Q: The target is a thiamine-binding protein domain-containing protein, with this sequence: MPSFRATIQITGLRPGHAPEEVMDMAVAAVGASHVVEANQLDIVAGIPRITVRFMVVASEYDAENQFARNAAVSMAHGVNMVATTGALRTFRRSAGKWLTV

The starting design is a nanobody: QVQLAESGGGLVQAGGSLRLSCAASGRTSSLLQMGWFRQAPGKERDFVAGIIRSSGTKYYADSVKGRFTITRDNYKNTLYLQMDSLKPEDTAVYYCKGLYVYRSTFRFSFVWGQGTLVTVSS

The two are predicted to dock like this:
């Protein structure tokens, strides 16, 4: 099964929501349809970034990438319920490296 | 909260079969997904198989595809791993894992069982 990461920048928290909810929404959104392998919060250039690592059911290479991009969009939709966001990126694990897809 | 308990591990000859069980108890409707991981001595814990609760979609590691079958009995809240055509390299401690979501707060937790040992002799 191919493995992917979705990353999203967090630019603010909507009123009435706690910071913990952002990661919770991200993991729940991806985990509804995909096995979640890991999650991480870091600060890149002063901006919080959420990462969720997940699997996609094996099929054709381009279809796998599209399923992963759709999962990242679902993650962004879930996160946007509680936060404002910046860049959304999707990466494929290939030969020990993360490739943008 | 939910608890996971594995059973069914043991010693088997290469080419043999085992079935692992993972009994889930507590608020099992809050498990979004369940799966099996394994850890051989000196190695990291590796994904084996998983199932998404809502869709029933099954995931397999390439090393076990075609030999292992994951199933779930929703009535018994039990996850199974049927392991056929076992090889010595399948020797590991097998762990049941769940992704639990606390519905009132939308918090999540990974839940692990205690593990069950599978030894495949040549």

How does it sit on the target?

A: The structures and binding outcomes here are all computational predictions, not measured results. Numbering runs sequentially along each chain, without an antibody scheme.

The binder's CDR3 lies along a helix and the following loop: Leu99, Phe106, Arg107, Phe108 and Phe110 together cover target Asp24, Met25, Val27 and Val36. In CDR1, Gln33 hydrogen-bonds to the target backbone. In CDR2, Ile52 and Tyr59 sit around target His34, while framework Phe47 rests against target Val35 and Met55. Each design is compared with its parent, the best so far.

Q: What happens with serine in place of Tyr59 and leucine in place of Phe108?

A: Tyr59 lies against target Met1, Val35, Met55, Val56 and Val57, and hydrogen-bonds to His34 and the Ser33 backbone. Binder Phe108 touches target Asp24 and Val27. By the model, this design is far less likely to bind. No reliable pose emerges. Losing the tyrosine's broad contact may matter, but the substitutions are not separated.

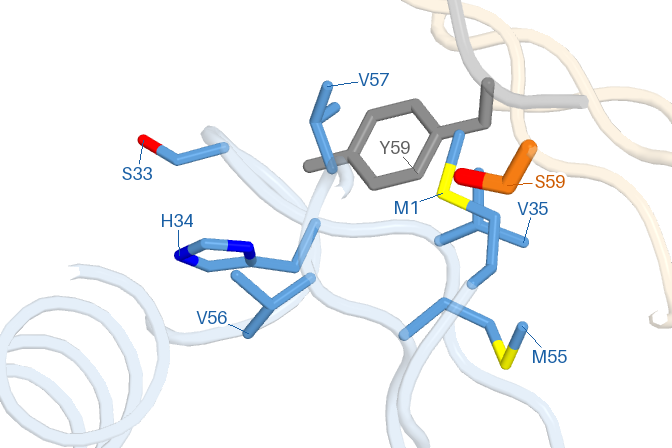
Serine in place of Tyr59, with the old side chain gray, the new one orange, and target residues including His34, Val35 and Met55 blue. In every panel, a dashed line is a polar contact in that particular model; some don't hold up in repeat predictions, and the text doesn't count them.

Q: And methionine in place of Leu32, with serine in place of Gly50?

A: Leu32 grazes target Ala28, Gly31 and Ala32, and binder Gly50 just reaches target Val35. Predicted binding becomes much less likely. The model cannot place the binder confidently, and such faint original contacts do not explain why.

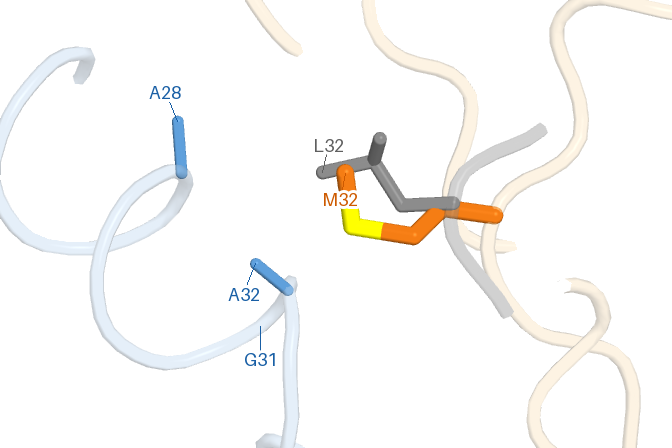
Methionine in place of Leu32, near target Ala28, Gly31 and Ala32.

Q: What about methionine in place of Phe110?

A: Phe110 rests on target Val36. The model rates this design less likely to bind. Its pose is uncertain, but a flexible chain may cover that valine less well than a flat ring.

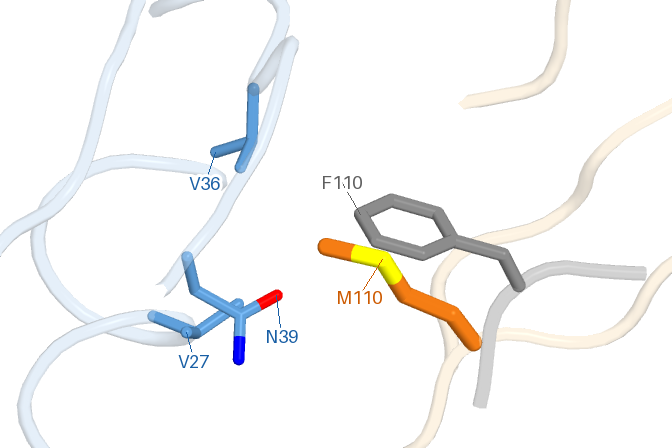
Methionine in place of Phe110, with target Val27, Val36 and Asn39.

Q: How does histidine in place of Phe108 fare?

A: The phenylalanine lies against target Asp24 and Val27. This design is more likely to bind, by the model, and becomes the parent. His108 still meets target Val27 and hydrogen-bonds to Asp24 through both side chain and backbone. A polar ring probably suits a spot where an acid borders hydrophobic surface.

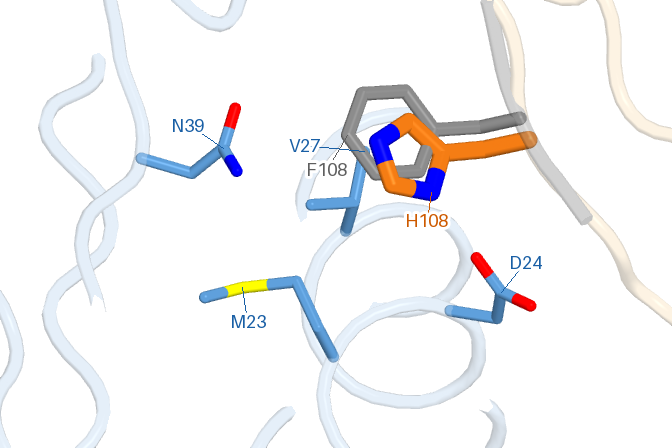
Histidine in place of Phe108, with target Met23, Asp24, Val27 and Asn39.

Q: With His108 kept, what does methionine in place of Tyr59 do?

A: Tyr59 spans the target's patch around Val35 and Met55 while bonding to Ser33 and His34. The substitution makes binding less likely in the model. Methionine retains much of the packing, and binder His108 gains contact with target Met23, but the tyrosine's hydrogen bonds disappear. Hydrophobic contact alone seems an incomplete replacement.

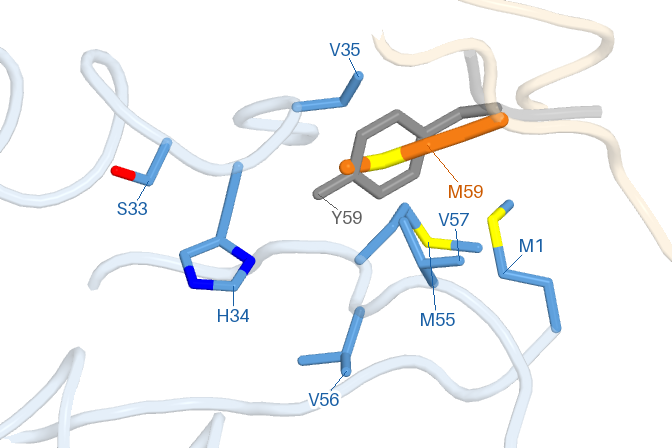
Methionine in place of Tyr59, among target Met1, His34, Val35 and Met55.

Q: And aspartate in place of Tyr59?

A: This replaces the same ring and hydroxyl. The design is far less likely to bind, according to the model. There is no dependable pose; a short, charged side chain is presumably costly to bury among methionines and valines.

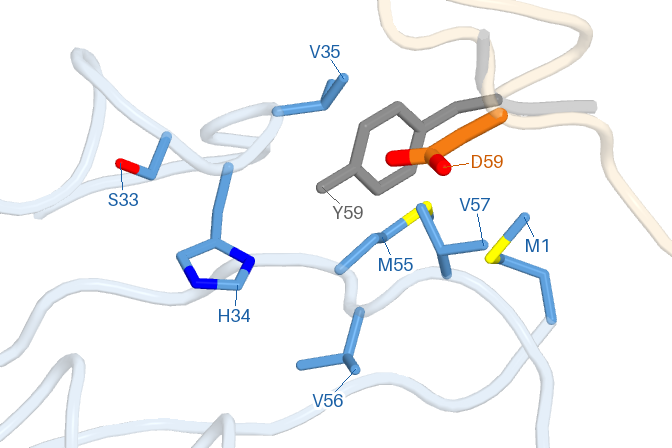
Aspartate in place of Tyr59, near target Met1, Val35, Met55 and Val57.

Q: What about threonine in place of Tyr59?

A: Again, the parent's tyrosine supplies both packing and hydrogen bonds. The modelled likelihood of binding falls. Threonine reaches only target Met1 and Met55, although binder Leu32 and His108 pick up target Ala32 and Met23, respectively. It is probably too short to span the patch.

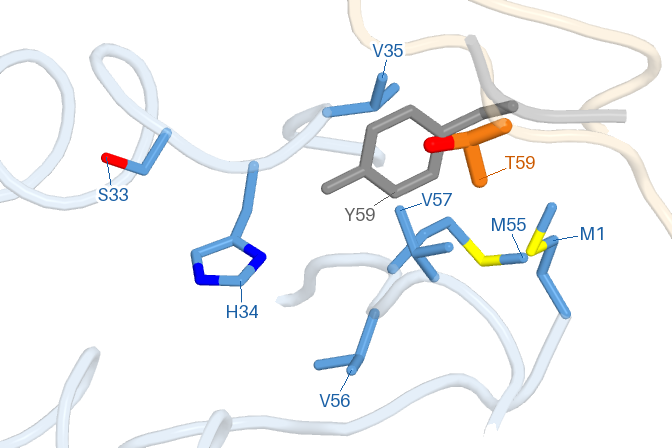
Threonine in place of Tyr59, with target Met1, Ser33, His34 and Met55.

Q: Suppose there is phenylalanine in place of Leu32 and glutamate in place of Arg107?

A: In this parent, Leu32 contacts target Gly31, and Arg107 contacts target Asp24. The model finds binding much less likely and settles on no clear pose. The ring could crowd the helix, or the glutamate could repel target Asp24.

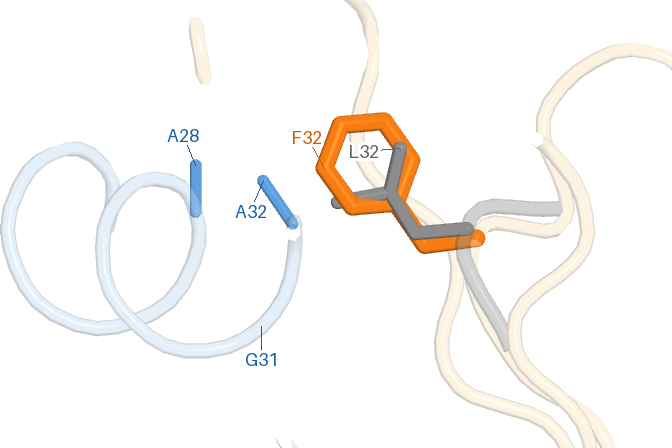
Phenylalanine in place of Leu32, beside target Ala28, Gly31 and Ala32.

Q: What does proline in place of Ser54 do?

A: Ser54 only brushes target Ala32. This design comes out less likely to bind in the prediction. Proline makes no lasting target contact, though binder Leu32 gains target Ala32 and binder His108 gains target Met23. Its rigid backbone and lack of a hydrogen-bond donor may suit CDR2 poorly.

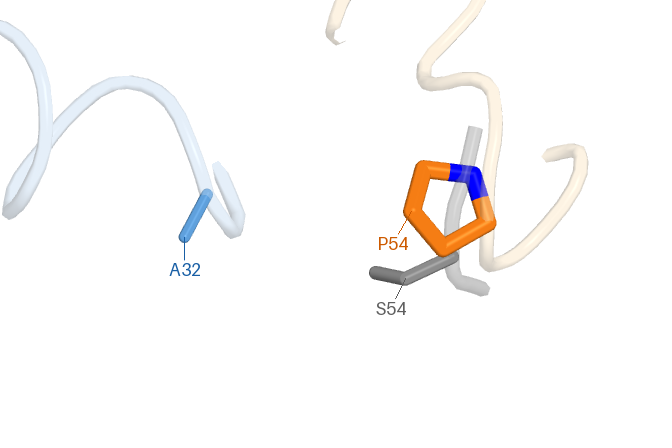
Proline in place of Ser54, near target Ala32.

Q: And methionine in place of Gln33, together with histidine in place of Phe106?

A: Gln33 hydrogen-bonds to the backbone of target Gly31, His34 and Val36 and touches Val35. Binder Phe106 leans on target Met25. Binding is far less likely by the model, with no trustworthy pose. Methionine cannot reproduce the amide's bonds, and histidine is less hydrophobic than phenylalanine, so either could contribute.

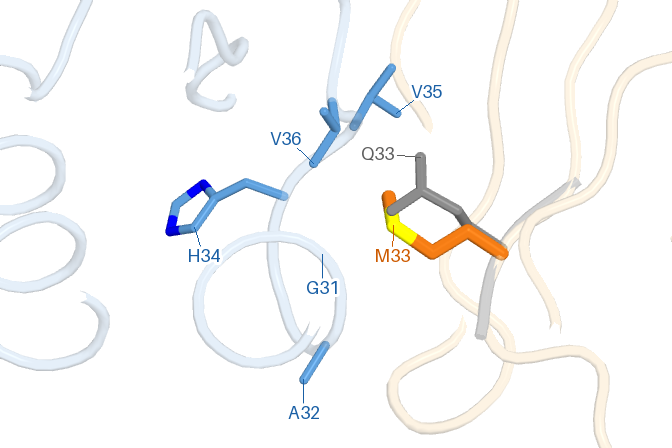
Methionine in place of Gln33, with the variant laid onto the earlier design's pose beside target Gly31, His34 and Val36.

Q: How about isoleucine in place of Leu32 and glutamine in place of Arg107?

A: The old residues touch target Gly31 and Asp24, respectively. The model judges this design more likely to bind, so both substitutions carry forward. Ile32 keeps the contact with target Gly31, while Gln107 only skims target Asp24. These contacts neither explain the gain nor show which substitution provides it.

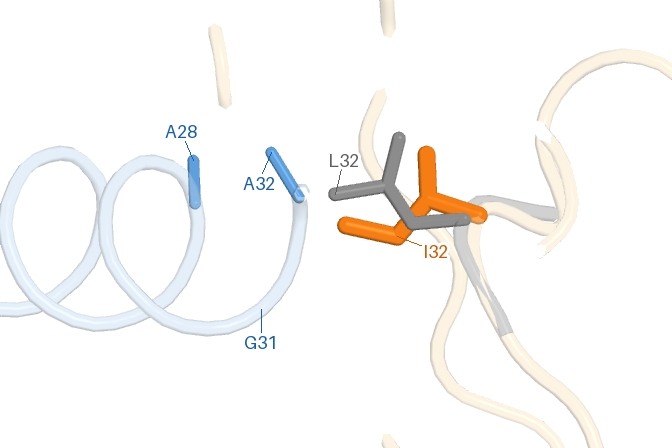
Isoleucine in place of Leu32, with target Ala28, Gly31 and Ala32.

Q: What happens with aspartate in place of Tyr102?

A: Tyr102 sits in CDR3 without persistent target contact. Predicted binding becomes more likely, making this the new parent. Asp102 has no stable contact either, so the interface offers no explanation. An effect on loop shape or overall charge is possible.

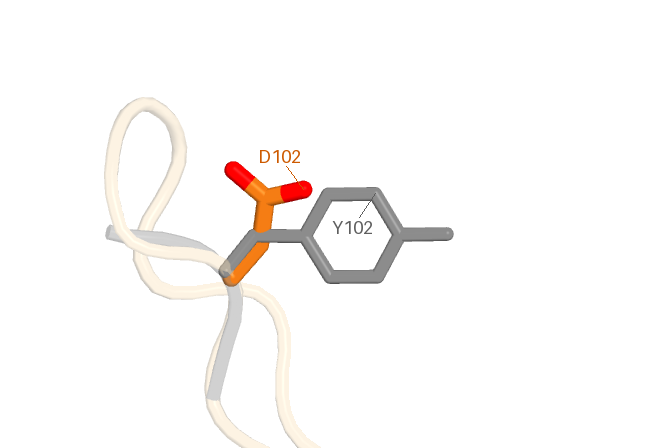
Aspartate in place of Tyr102, with no target residue close enough to draw.

Q: And asparagine in place of His108, with leucine in place of Phe110?

A: His108 now lies against target Met23 and Val27 and bonds to Asp24, while binder Phe110 covers target Val36. The model makes this design much less likely to bind. The pose shifts, leaving Asn108 grazing target Asn39 and Leu110 grazing target Val36 through Asn39. Binder Val101, Phe106 and Ser109 find new partners, but Ile32, Ile52 and Ser54 lose contacts. Together, the rings may hold the binder's orientation.

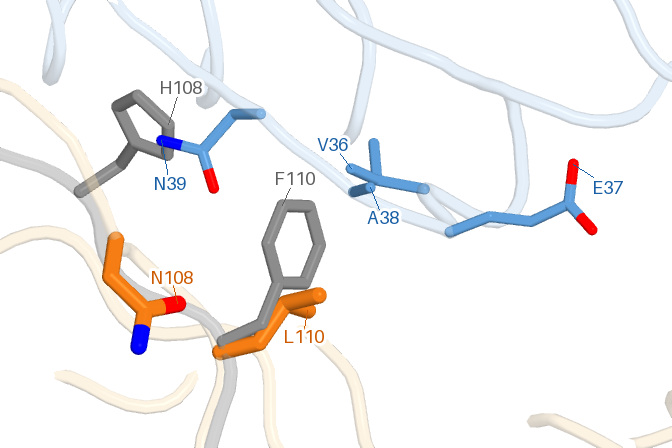
Asparagine in place of His108 and leucine in place of Phe110, with the old binder laid onto the new pose near target Val36 through Asn39.

Q: What about valine in place of Phe110, alone?

A: That removes the ring from target Val36. The computed likelihood of binding drops sharply. Valine holds no regular target contact. Binder Ser54 and Phe106 also lose their contacts with target Ala32 and Met25, and the backbone of binder His108 stops bonding to target Asp24. The phenylalanine seems to support the interface well beyond its own contact.

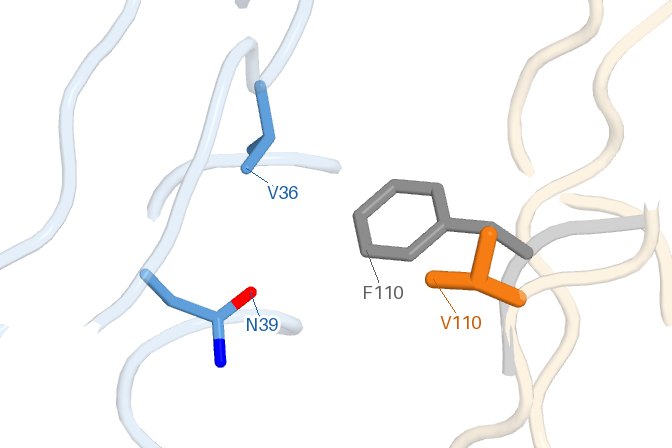
Valine in place of Phe110, near target Val36 and Asn39.

Q: How do threonine in place of Ile52 and alanine in place of Val101 fare?

A: Ile52 lies along target Ser33, His34 and Val35, and binder Val101 meets target Ala28. By the model, the pair leaves binding far less likely. No pose is convincing. Both substitutions trim hydrophobic surface, which may loosen the fit.

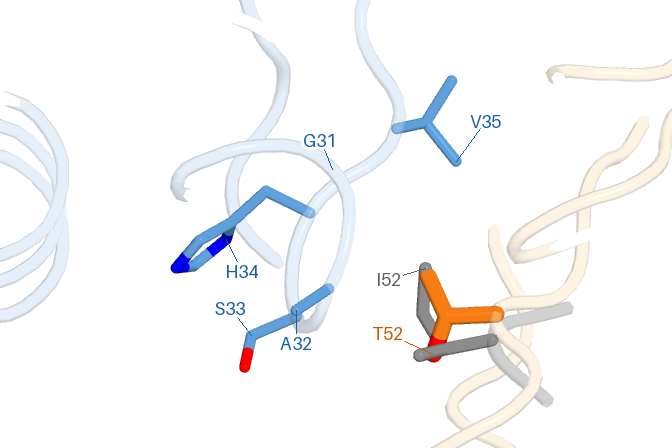
Threonine in place of Ile52, beside target Gly31 through Val35.

Q: And glutamine in place of Ile52, with histidine in place of Gln107?

A: Ile52 covers target Ser33 through Val35, while binder Gln107 scarcely reaches target Asp24. This design is much less likely to bind in the model. New hydrogen bonds do form: Gln52 to the backbone of target Gly31 and Ala32, His107 to target Asp24, and binder Lys97 to the backbone of target Glu37. However, binder Ser54 and Tyr59 lose their bonds to target Ala32 and His34, and binder Val101 leaves target Ala28. The gains apparently do not repay the disruption.

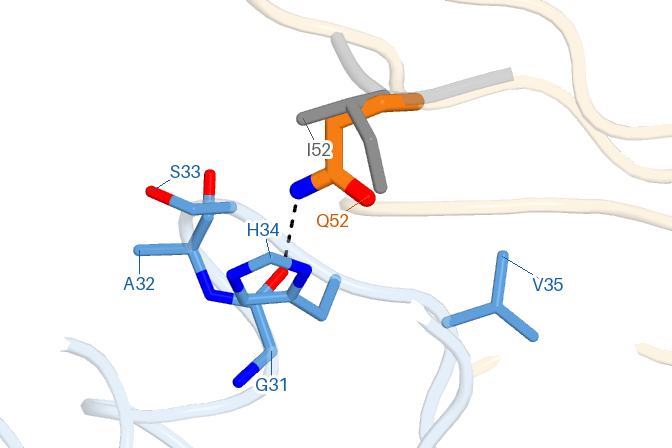
Glutamine in place of Ile52, with target Gly31 through Val35.

Q: What about tyrosine in place of Leu99 and lysine in place of Gln107?

A: Leu99 presses against target Val27, and Gln107 is at the edge of target Asp24. The prediction is that binding is far less likely, and the pose is unresolved. Tyrosine may be too bulky against the helix, though the lysine's part is unknown.

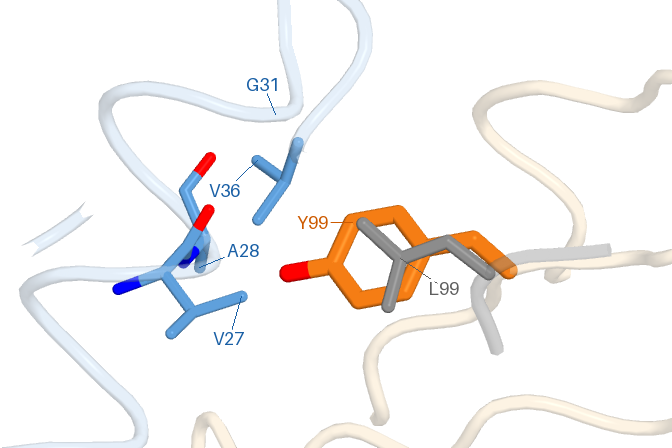
Tyrosine in place of Leu99, near target Val27, Ala28, Gly31 and Val36.

Q: What does phenylalanine in place of His108 do in this parent?

A: It restores the starting residue where histidine touches target Met23 and Val27 and bonds to Asp24. The model considers this design much less likely to bind. Phenylalanine contacts all of those and target Asn39, but without hydrogen bonds, suggesting that those bonds matter more than extra packing.

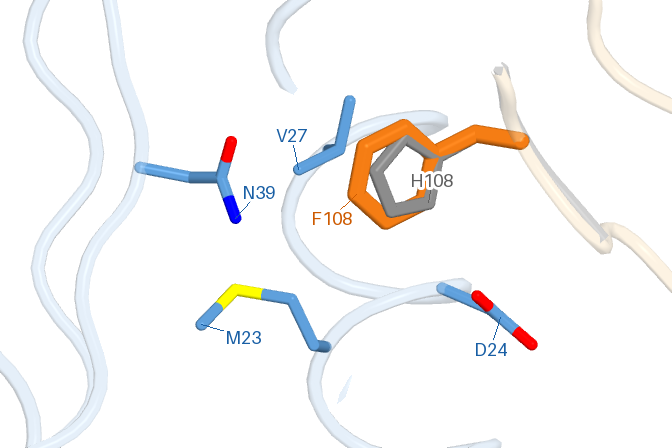
Phenylalanine in place of His108, with target Met23, Asp24, Val27 and Asn39.

Q: And arginine in place of Gln107?

A: Gln107 makes only glancing contact with target Asp24. Binding is about equally likely by the model, and the parent stays. Arginine forms a salt bridge with target Asp24 and touches Glu20, but the cost of shedding water may offset that attraction. This hints that Ile32 provides the earlier gain from the pair with Gln107.

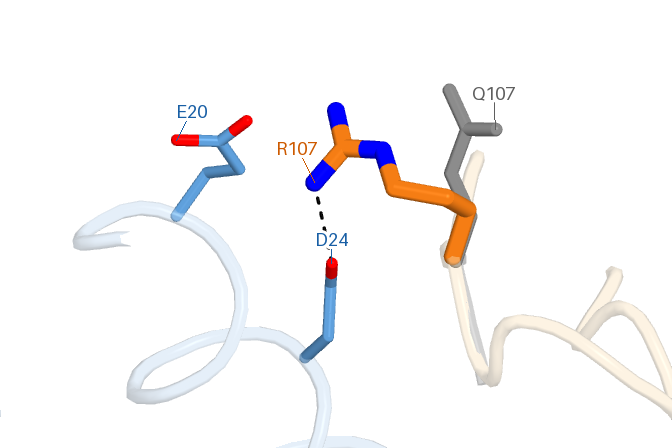
Arginine in place of Gln107, near target Glu20 and Asp24.

Q: Which design comes out best overall?

A: The one with isoleucine in place of Leu32, aspartate in place of Tyr102, glutamine in place of Arg107 and histidine in place of Phe108. By the model, it is far more likely to bind than the starting design, and its interface is predicted with confidence.

Its sequence is: QVQLAESGGGLVQAGGSLRLSCAASGRTSSLIQMGWFRQAPGKERDFVAGIIRSSGTKYYADSVKGRFTITRDNYKNTLYLQMDSLKPEDTAVYYCKGLYVDRSTFQHSFVWGQGTLVTVSS

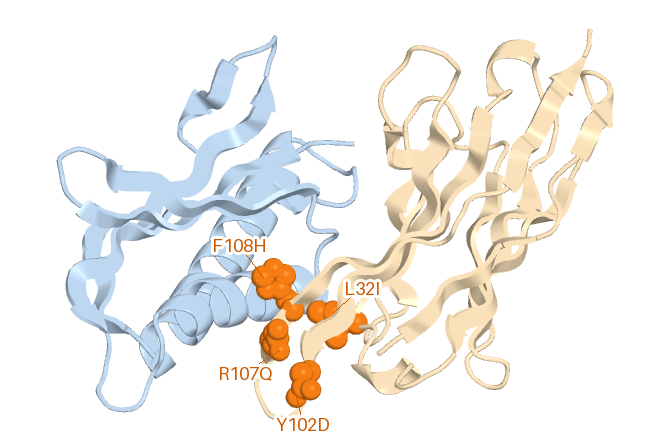
The whole final complex, with the target pale blue, the binder pale orange and side chains that differ from the start as orange spheres.

Q: So what does this target want from a binder?

A: The predictions favor rings matched to their surroundings. Binder Tyr59 combines packing around target Val35 and Met55 with hydrogen bonds to Ser33 and His34. Binder His108 offers target Asp24 a polar partner while covering Val27, and binder Phe110 supplies a broad hydrophobic face over target Val36.

They also favor keeping the binder's Gln33 amide against the target backbone, and its hydrophobic Ile32, Ile52, Leu99, Val101 and Phe106, though that evidence comes from paired substitutions. Binder Asp102 is preferred without an evident contact, and position 107 accepts glutamine or arginine.

The predictions argue against replacing the rings at binder positions 59 and 110 with smaller or flexible side chains, and against a nonpolar ring at 108. An added hydrogen bond or salt bridge does not guarantee a predicted gain, especially if neighboring contacts are lost.